A nanobody against a Pseudomonas aeruginosa nuclear transport factor 2 family protein

The nanobody covers a surface of this nuclear transport factor 2 family protein where helices meet strands and loops, and where a hydrophobic patch is bordered by polar side chains. Every complex described here is a model, and every binding outcome is a prediction drawn from such models, not a measurement.

Target sequence: MMAHRHSLPRMLLAFGLLALASMTCARASEATTLVDRYVAAWNNHDAQAAARLLDERFSYFNSSVGERAGKQSIVSVIQSLLTLMPDLHLRLVAPALESGDTLAFEWEFSGTAIQDRKRRPVRLRGASFMRIEAGKLLHLSDYYNAQSMREQLAP

Starting nanobody: QVQLQESGGGLVQAGGSLRLSCAASGNISSGNSMGWYRQAPGKEREFVAGIAWIGITVYADSVKGRFTISRDNAKNTVYLQMNSLKPEDTAVYYCAVDDRGGLEFSESDGYWGQGTQVTVSS

The two are predicted to dock like this:
């Protein structure tokens, strides 16, 4: 009976607390996993995969625009850049920093701009701030030198 | 439903300038790409200029240095400043919007305006 299993309830409680602590401490952050999936969507050139990571209330800021837009803006940005750079690549400079539901990371964006059969290398550094809620991206802000981007992508 | 209204066309002497505008309204997602195409009589519609939501611009070789595309994201409006106009620029100019963000608008799917006539006399 359960009394002869005093050690069983204590074992289950101790095992449950250890499992909880292990899950909390040993689990890779859901937030950093989400950042990795977002970067993978860019590198797979799959704008719809990026869109699936976004909350319906998603809000996006980009240095070149200065006003926030909804989740379709990410699709548009990826597709626009792919038009000029079919080989675009996004790399984290270092692992994302995490504080609560907010992440920050530095990135390098690179590729070859193709325009009128001319090929020009593009390399741009920037930083992003993400906010995550319930396993989805709720906010993203991309900061970079917008003038440098336009000069490198201009004909 | 999406509606595009072009304006600013007209008759101008060679060397002159015109500014085209196109306001987009209706069920257009934010972050769209916008552009201008033109079609002269007896010719296929050709790409003139495109602009991404983030401001990246692409120009046809025939207009580089003379035409400038710009946009106002708050108004969903695209502009084409046309300077140093030549008789070869005579055409119907069409505004186009692509919800998927494509910058190459040649004959691609998207929303199109009815066009505005630009006539450049010698």
């Amino acid at each position: 009976m359960m009394a002869h299993r005093h050690s069983l309830p204590r074992m289950l409680l101790a095992f449950g607390l250890l499992a909880l602590a292990s899950m909390t401490c040993a689990r890779a952050s859901e937030a950093t996993t989400l950042v990795d999936r977002y970067v993978a969507a860019w590198n797979n050139h799959d704008a719809q995969a990026a869109a699936r990571l976004l909350d319906e209330r998603f809000s996006y800021f980009n240095s070149s625009v200065g006003e926030r837009a909804g989740k379709q803006s990410i699709v548009s940005v990826i597709q626009s850049l792919l038009t000029l750079m079919p080989d675009l690549h996004l790399r984290l400079v270092a692992p994302a920093l995490e504080s609560g539901d907010t992440l920050a990371f530095e990135w390098e964006f690179s590729g070859t701009a193709i325009q009128d059969r001319k090929r020009r290398p593009v390399r741009l550094r920037g930083a992003s701030f993400m906010r995550i809620e319930a396993g989805k991206l709720l906010h993203l802000s991309d900061y970079y030198n917008a003038q440098s981007m336009r000069e490198q992508l201009a004909p | 439903q999406v509606q595009l209204q072009e304006s600013g066309g007209g008759l101008v002497q060679a060397g002159g300038s015109l500014r085209l505008s196109c306001a987009a309204s209706g069920n257009i997602s934010s972050g769209n790409s916008m552009g201008w195409y033109r079609q002269a009589p007896g010719k296929e519609r050709e790409f003139v200029a495109g602009i991404a939501w983030i401001g990246i611009t692409v120009y046809a070789d025939s207009v580089k240095g003379r035409f400038t595309i710009s946009r106002d994201n708050a108004k969903n409006t695209v502009y084409l400043q046309m300077n140093s106009l030549k008789p070869e620029d005579t055409a119907v100019y069409y505004c186009a919007v692509d919800d998927r963000g494509g910058l190459e608008f040649s004959e691609s799917d998207g929303y199109w305006g009815q066009g505005t006539q630009v006539t450049v006399s010698s």

Residues are numbered sequentially along each chain, not by an antibody scheme. At the outset, the binder's CDR2 loop covers the hydrophobic patch: Trp53 lies against target Tyr60, Val65, Ala69, Ser73 and Val77, while Ile54 and Ile56 extend the contact to target Leu81, Leu84, Met149 and Leu153. CDR1 and CDR3 meet the target helix bearing Gln72, Ser76 and Ser80. Each round mutates the incumbent, the best binder so far, and is compared with it.

1. Mutating Ser30 to Arg, Gly31 to Phe and Glu104 to Arg is predicted to diminish binding greatly. Gly31 in CDR1 had a backbone hydrogen bond to target Ser76, whereas none of the new residues keeps a steady contact. The pose shifts, and binder Trp53 loses target Tyr60 and Ala69. Crowding by phenylalanine is one possible cause, though no mutation is tested alone.

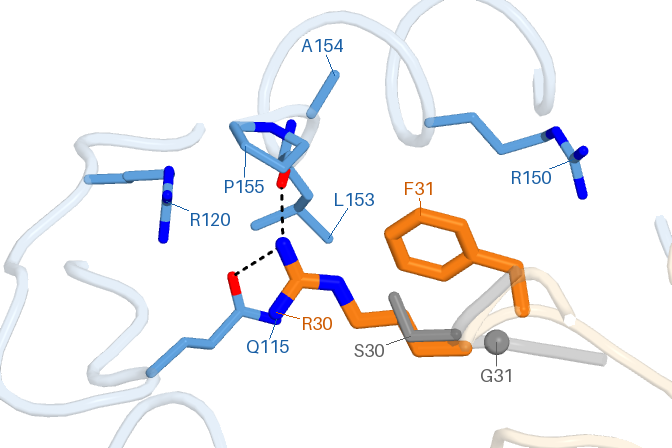
Gly31 to Phe and Ser30 to Arg, with the old binder overlaid on the new pose near target Arg150, Leu153 and Pro155; old side chains are gray, new ones orange and target residues blue. Dashes in these pictures mark polar contacts in a single prediction; the text counts only contacts that most of the models share.

2. Changing Ile56 to Pro in CDR2 is predicted to boost binding. Proline keeps the contacts with target Leu84 and Leu153 and exchanges Leu81 for Met149. Its compact, nonpolar ring plausibly suits this patch while stiffening the loop. This variant becomes the incumbent.

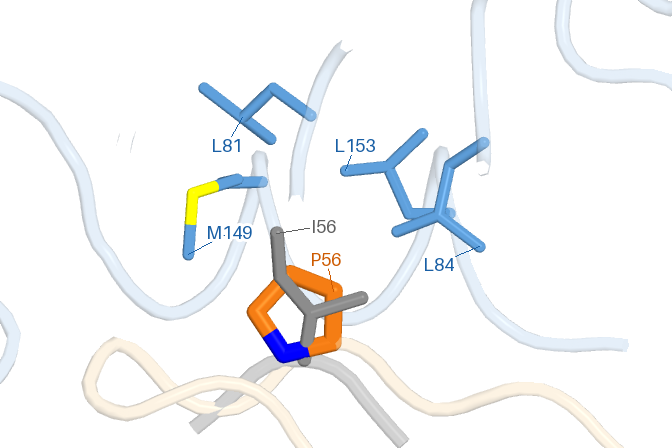
Ile56 to Pro, with target Leu81, Leu84, Met149 and Leu153.

3. With Val58 changed to Lys, the design ranks far lower. The CDR2 valine only grazed target Leu84; the lysine, in a different pose, brushes Glu67 without forming a salt bridge. A charge may be unwelcome beside the hydrophobic patch.

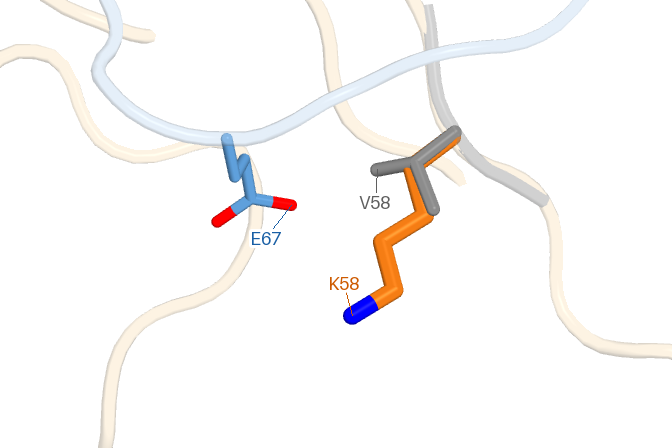
Val58 to Lys, with the old binder overlaid on the new pose and target Glu67 drawn.

4. Val58 to Asn, Arg100 to Pro and Gly101 to Leu together sharply diminish predicted binding. In the incumbent, Gly101 of CDR3 hydrogen-bonds through its backbone to target Ser80, and Arg100 skims the same helix. The variant has no reliable placement, so its contacts cannot be read, but leucine and proline could both distort this close approach.

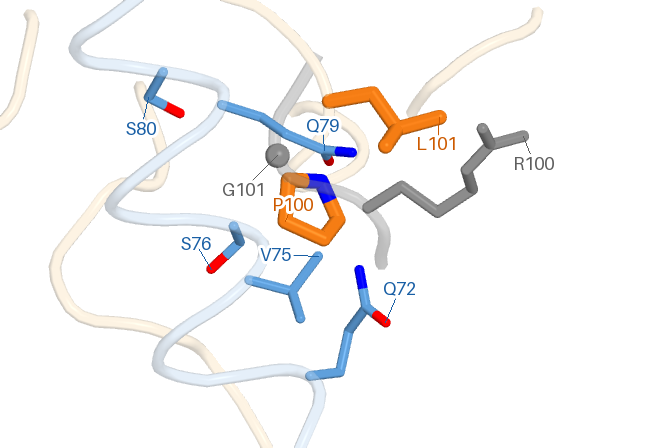
Gly101 to Leu and Arg100 to Pro, with target Gln72, Ser76, Gln79 and Ser80.

5. The combination of Ser29 to Gly, Ile54 to Leu and Pro56 to Leu ranks much lower. Ser29 had rested on target Gln72, and Ile54 on Asn62, Val77, Leu81 and Met149; now the model cannot settle on a pose. Both leucines preserve hydrophobicity, which suggests that shape may matter too.

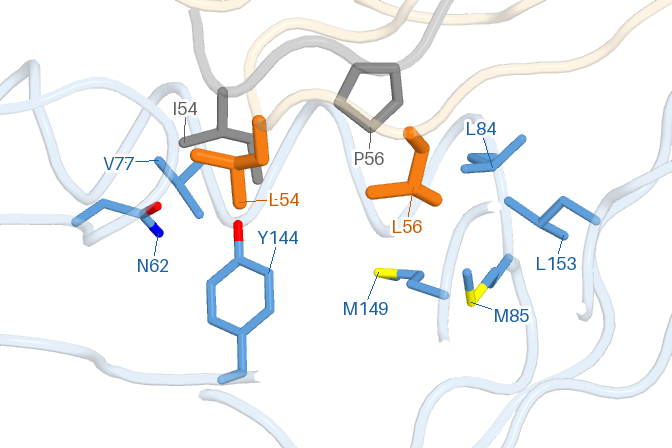
Ile54 to Leu and Pro56 to Leu, with target Asn62, Val77, Leu84, Met149 and Leu153.

6. Ser30 to Arg, Pro56 to Ile and Arg100 to Lys yield a design that ranks lower. Arg30 and Lys100 make only glancing contacts. Ile56 regains target Leu81, but both it and binder Ile54 lose Met149, and binder Gly101 loses a hydrogen bond to Ser80. The result agrees with round 2 in favoring proline, without isolating it.

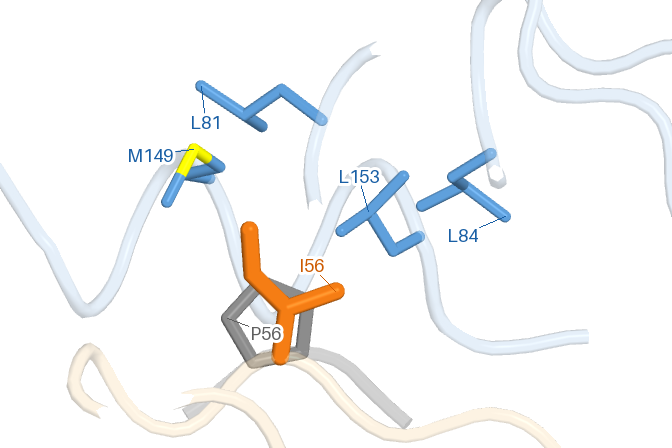
Pro56 to Ile, with target Leu81, Leu84, Met149 and Leu153.

7. Mutating Ser29 to Thr, Gly31 to Arg and Leu103 to Ile is expected to diminish binding severely. The original residues touched target Gln72, Ser76, and the Ser80, Thr83 and Leu84 cluster, respectively. No dependable pose remains. A large side chain at position 31 is again a suspect, although altered CDR3 packing could also contribute.

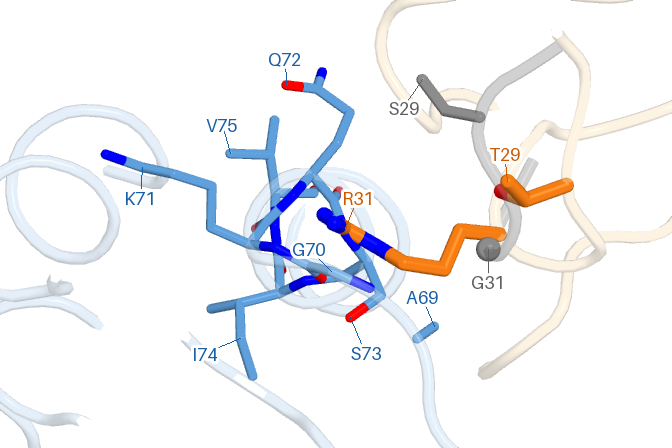
Gly31 to Arg and Ser29 to Thr, overlaid on the earlier pose beside target Ala69 through Val75.

8. Ala52 to Pro, on its own, ranks far lower. Alanine made only slight contact with target Ser80, yet the variant cannot be placed with confidence. Proline probably constrains the CDR2 backbone in a way that misplaces the binder's adjacent Trp53 and Ile54.

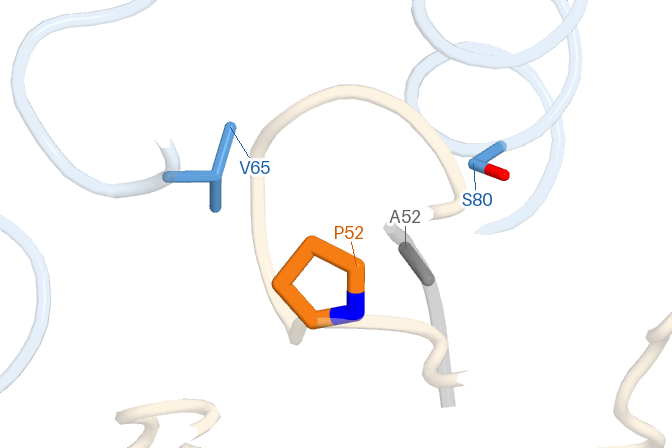
Ala52 to Pro, with target Val65 and Ser80.

9. Replacing Ser29 with Gly leaves predicted binding about the same, and the incumbent stays. The contact with target Gln72 disappears, so it seems dispensable. By inference, the loss in round 5 owes more to one or both leucines.

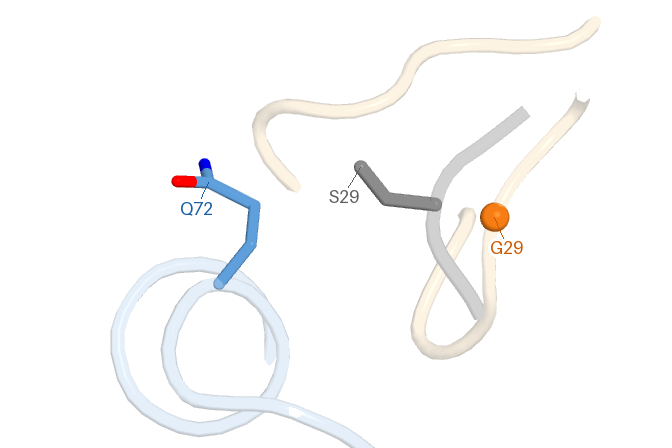
Ser29 to Gly, with target Gln72.

10. When Asn32 becomes Ser, Ala52 becomes Gln and Gly101 becomes His, the design ranks far lower. Asn32 had lightly touched target Ser76, while Ala52 and Gly101 both faced Ser80. The pose is now uncertain, perhaps because glutamine and histidine need more room than the helix leaves.

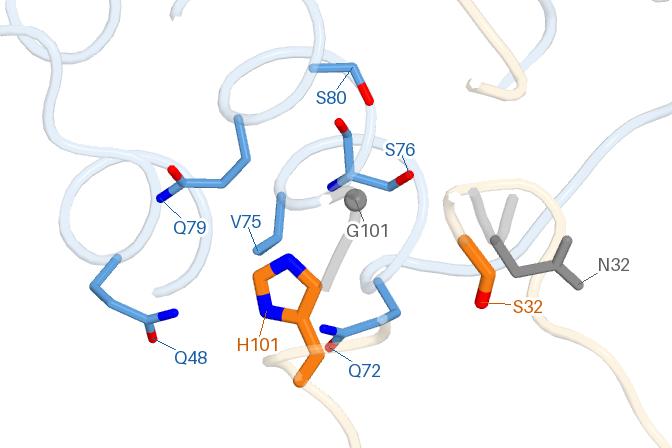
Gly101 to His and Asn32 to Ser, overlaid on the earlier pose with target Ser76, Gln79 and Ser80.

11. Ser30 to Thr, Gly31 to Phe and Gly101 to Ser are predicted to diminish binding markedly. Both glycines had made backbone hydrogen bonds, to target Ser76 and Ser80, and no trustworthy pose emerges without them. Glycine permits close approaches and unusual backbone angles, either of which may be needed here.

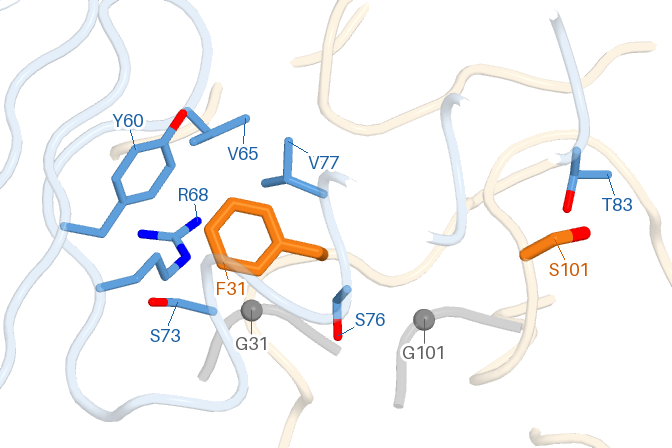
Gly31 to Phe and Gly101 to Ser, with target Ser73, Ser76, Val77 and Thr83.

12. Ser29 to Phe, Ser30 to Arg and Asp98 to Gly are together predicted to boost binding, and all are carried into a new incumbent. Where Ser30 only skimmed the surface, Arg30 forms a salt bridge with target Glu67 and lies against Ala69. Neither Phe29 nor Gly98 has a steady target contact. Binder Ser33 and Thr57 gain backbone hydrogen bonds to target Ser76 and Gln115, while binder Gly101 loses its bonds to Ser80. The salt bridge is an appealing explanation, but Arg30 did not form it in rounds 1 and 6, so the accompanying mutations may matter.

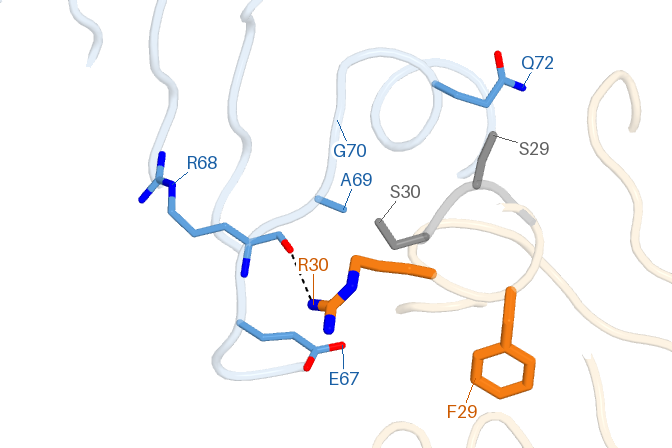
Ser30 to Arg and Ser29 to Phe, with target Glu67, Arg68, Ala69 and Gln72.

13. A variant carrying Ser33 to Lys, Trp53 to Leu and Gly101 to Ser ranks far lower. Ser33 had bonded to target Ser76, and Trp53 had spread from Tyr60 to Val77; the variant finds no convincing pose. Leucine is unlikely to fill the space of an indole ring, though the other mutations may share responsibility.

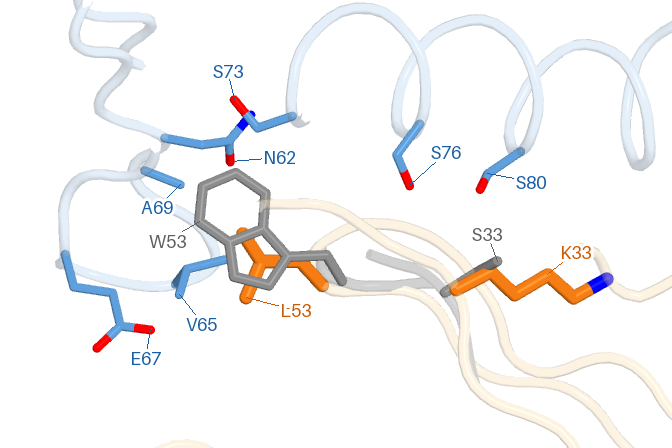
Trp53 to Leu and Ser33 to Lys, overlaid on the earlier pose with target Val65, Ala69, Ser73 and Ser76.

14. Thr57 to Gln greatly diminishes predicted binding. The backbone hydrogen bond to target Gln115 fades to a light touch. Although binder Ser33 gains a bond to target Ser76, Ile54 loses target Leu81, Pro56 loses Met149 and Leu103 loses Leu84. The short, branched threonine may help hold CDR2 in its packing shape.

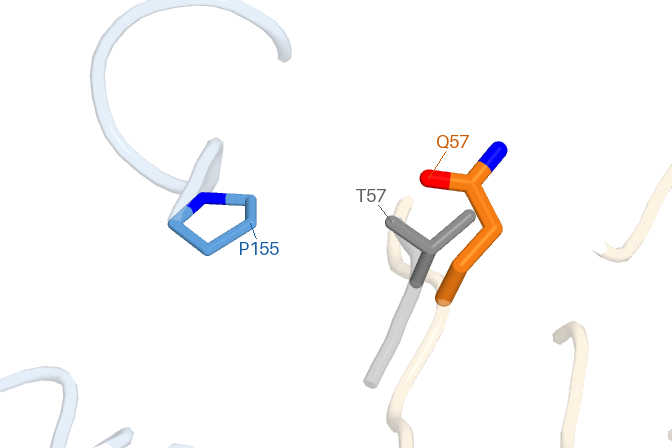
Thr57 to Gln, with target Pro155.

15. Ala52 to Pro, now made in the newer incumbent, ranks much lower. Proline grazes target Ser80 just as alanine did, but binder Trp53 loses target Tyr60, Ser73 and Val77. This supports the inference from round 8 that the cost arises through a displaced neighbor.

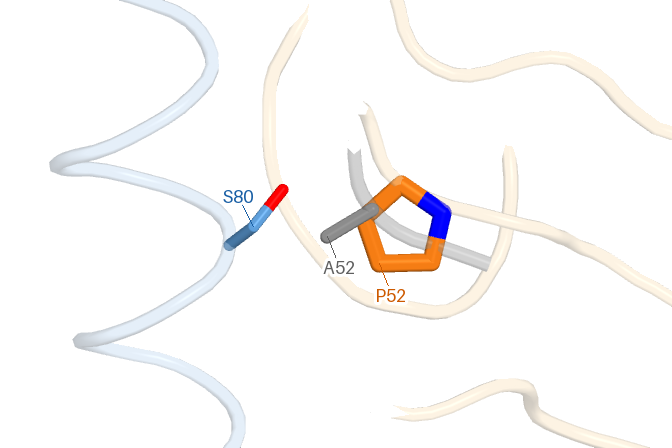
Ala52 to Pro, with target Ser80.

16. Introducing Gly31 to Arg, Tyr59 to Trp and Gly102 to Leu is predicted to diminish binding steeply. Gly31 had bonded to target Ser76, Tyr59 had rested on Pro155, and Gly102 had skirted Gln79, Ser80 and Thr83. Every mutation adds bulk, but with the pose unresolved, none can be singled out.

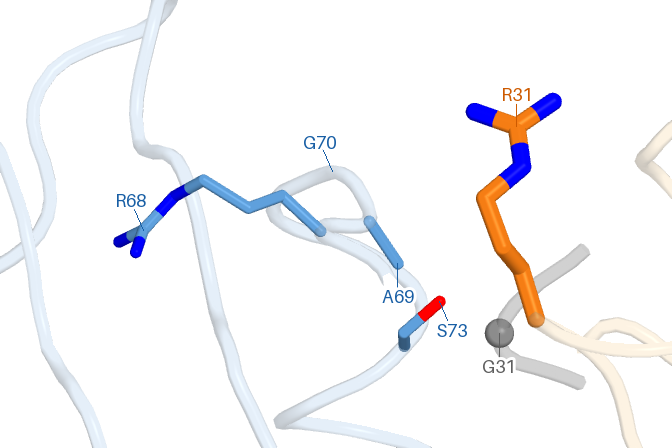
Gly31 to Arg, with target Arg68, Ala69, Gly70 and Ser73.

17. With Ser33 mutated to Leu, the design ranks far lower. The backbone hydrogen bond to target Ser76 gives way to a faint contact with Ser80, and binder Leu103 loses target Leu84. A larger side chain probably holds CDR1 away from the helix, which would also fit the lysine in round 13.

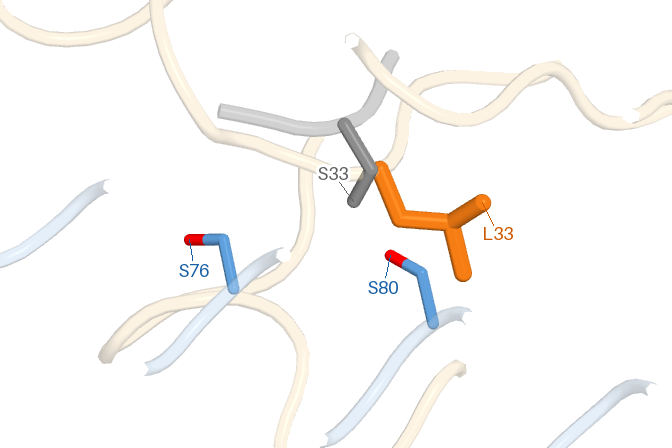
Ser33 to Leu, with target Ser76 and Ser80.

The best design is the incumbent from round 12, carrying Ser29 to Phe, Ser30 to Arg, Ile56 to Pro and Asp98 to Gly. It ranks far higher than the starting nanobody, and its interface is modeled with confidence.

Final nanobody: QVQLQESGGGLVQAGGSLRLSCAASGNIFRGNSMGWYRQAPGKEREFVAGIAWIGPTVYADSVKGRFTISRDNAKNTVYLQMNSLKPEDTAVYYCAVGDRGGLEFSESDGYWGQGTQVTVSS

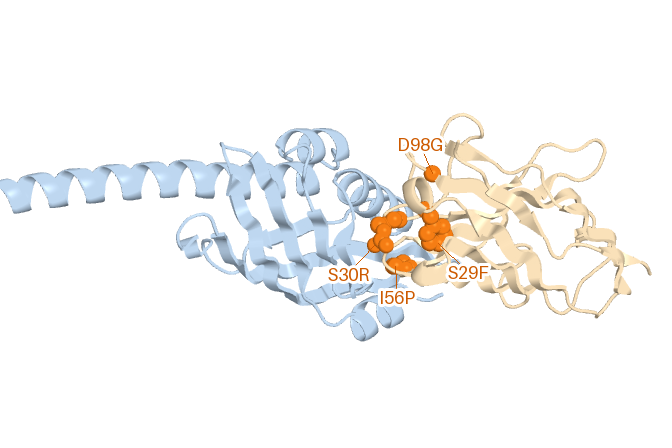
The final complex, with the target pale blue, the binder pale orange and side chains that differ from the start as orange spheres.

The predictions favor a binder whose CDR2 fits the hydrophobic patch closely: a broad aromatic at 53 against target Tyr60, Val65 and Val77, isoleucine at 54 against Leu81 and Met149, and proline at 56 against Leu84, Met149 and Leu153. Alanine at 52 and threonine at 57 appear to support that fit. Along the target helix, they favor small binder residues at 31 and 33 for backbone bonds to Ser76, and leucine at 103 against Thr83 and Leu84. At the rim, binder Tyr59 meets target Pro155, and arginine at 30 can pair with Glu67 in a suitable context, while position 29 needs no contact.

The predictions disfavor proline at 52, glutamine at 57, lysine at 58 and bulk at 33. Replacing the binder's Gly31 or Gly101 also always ranks far lower, though only ever in combination with other mutations.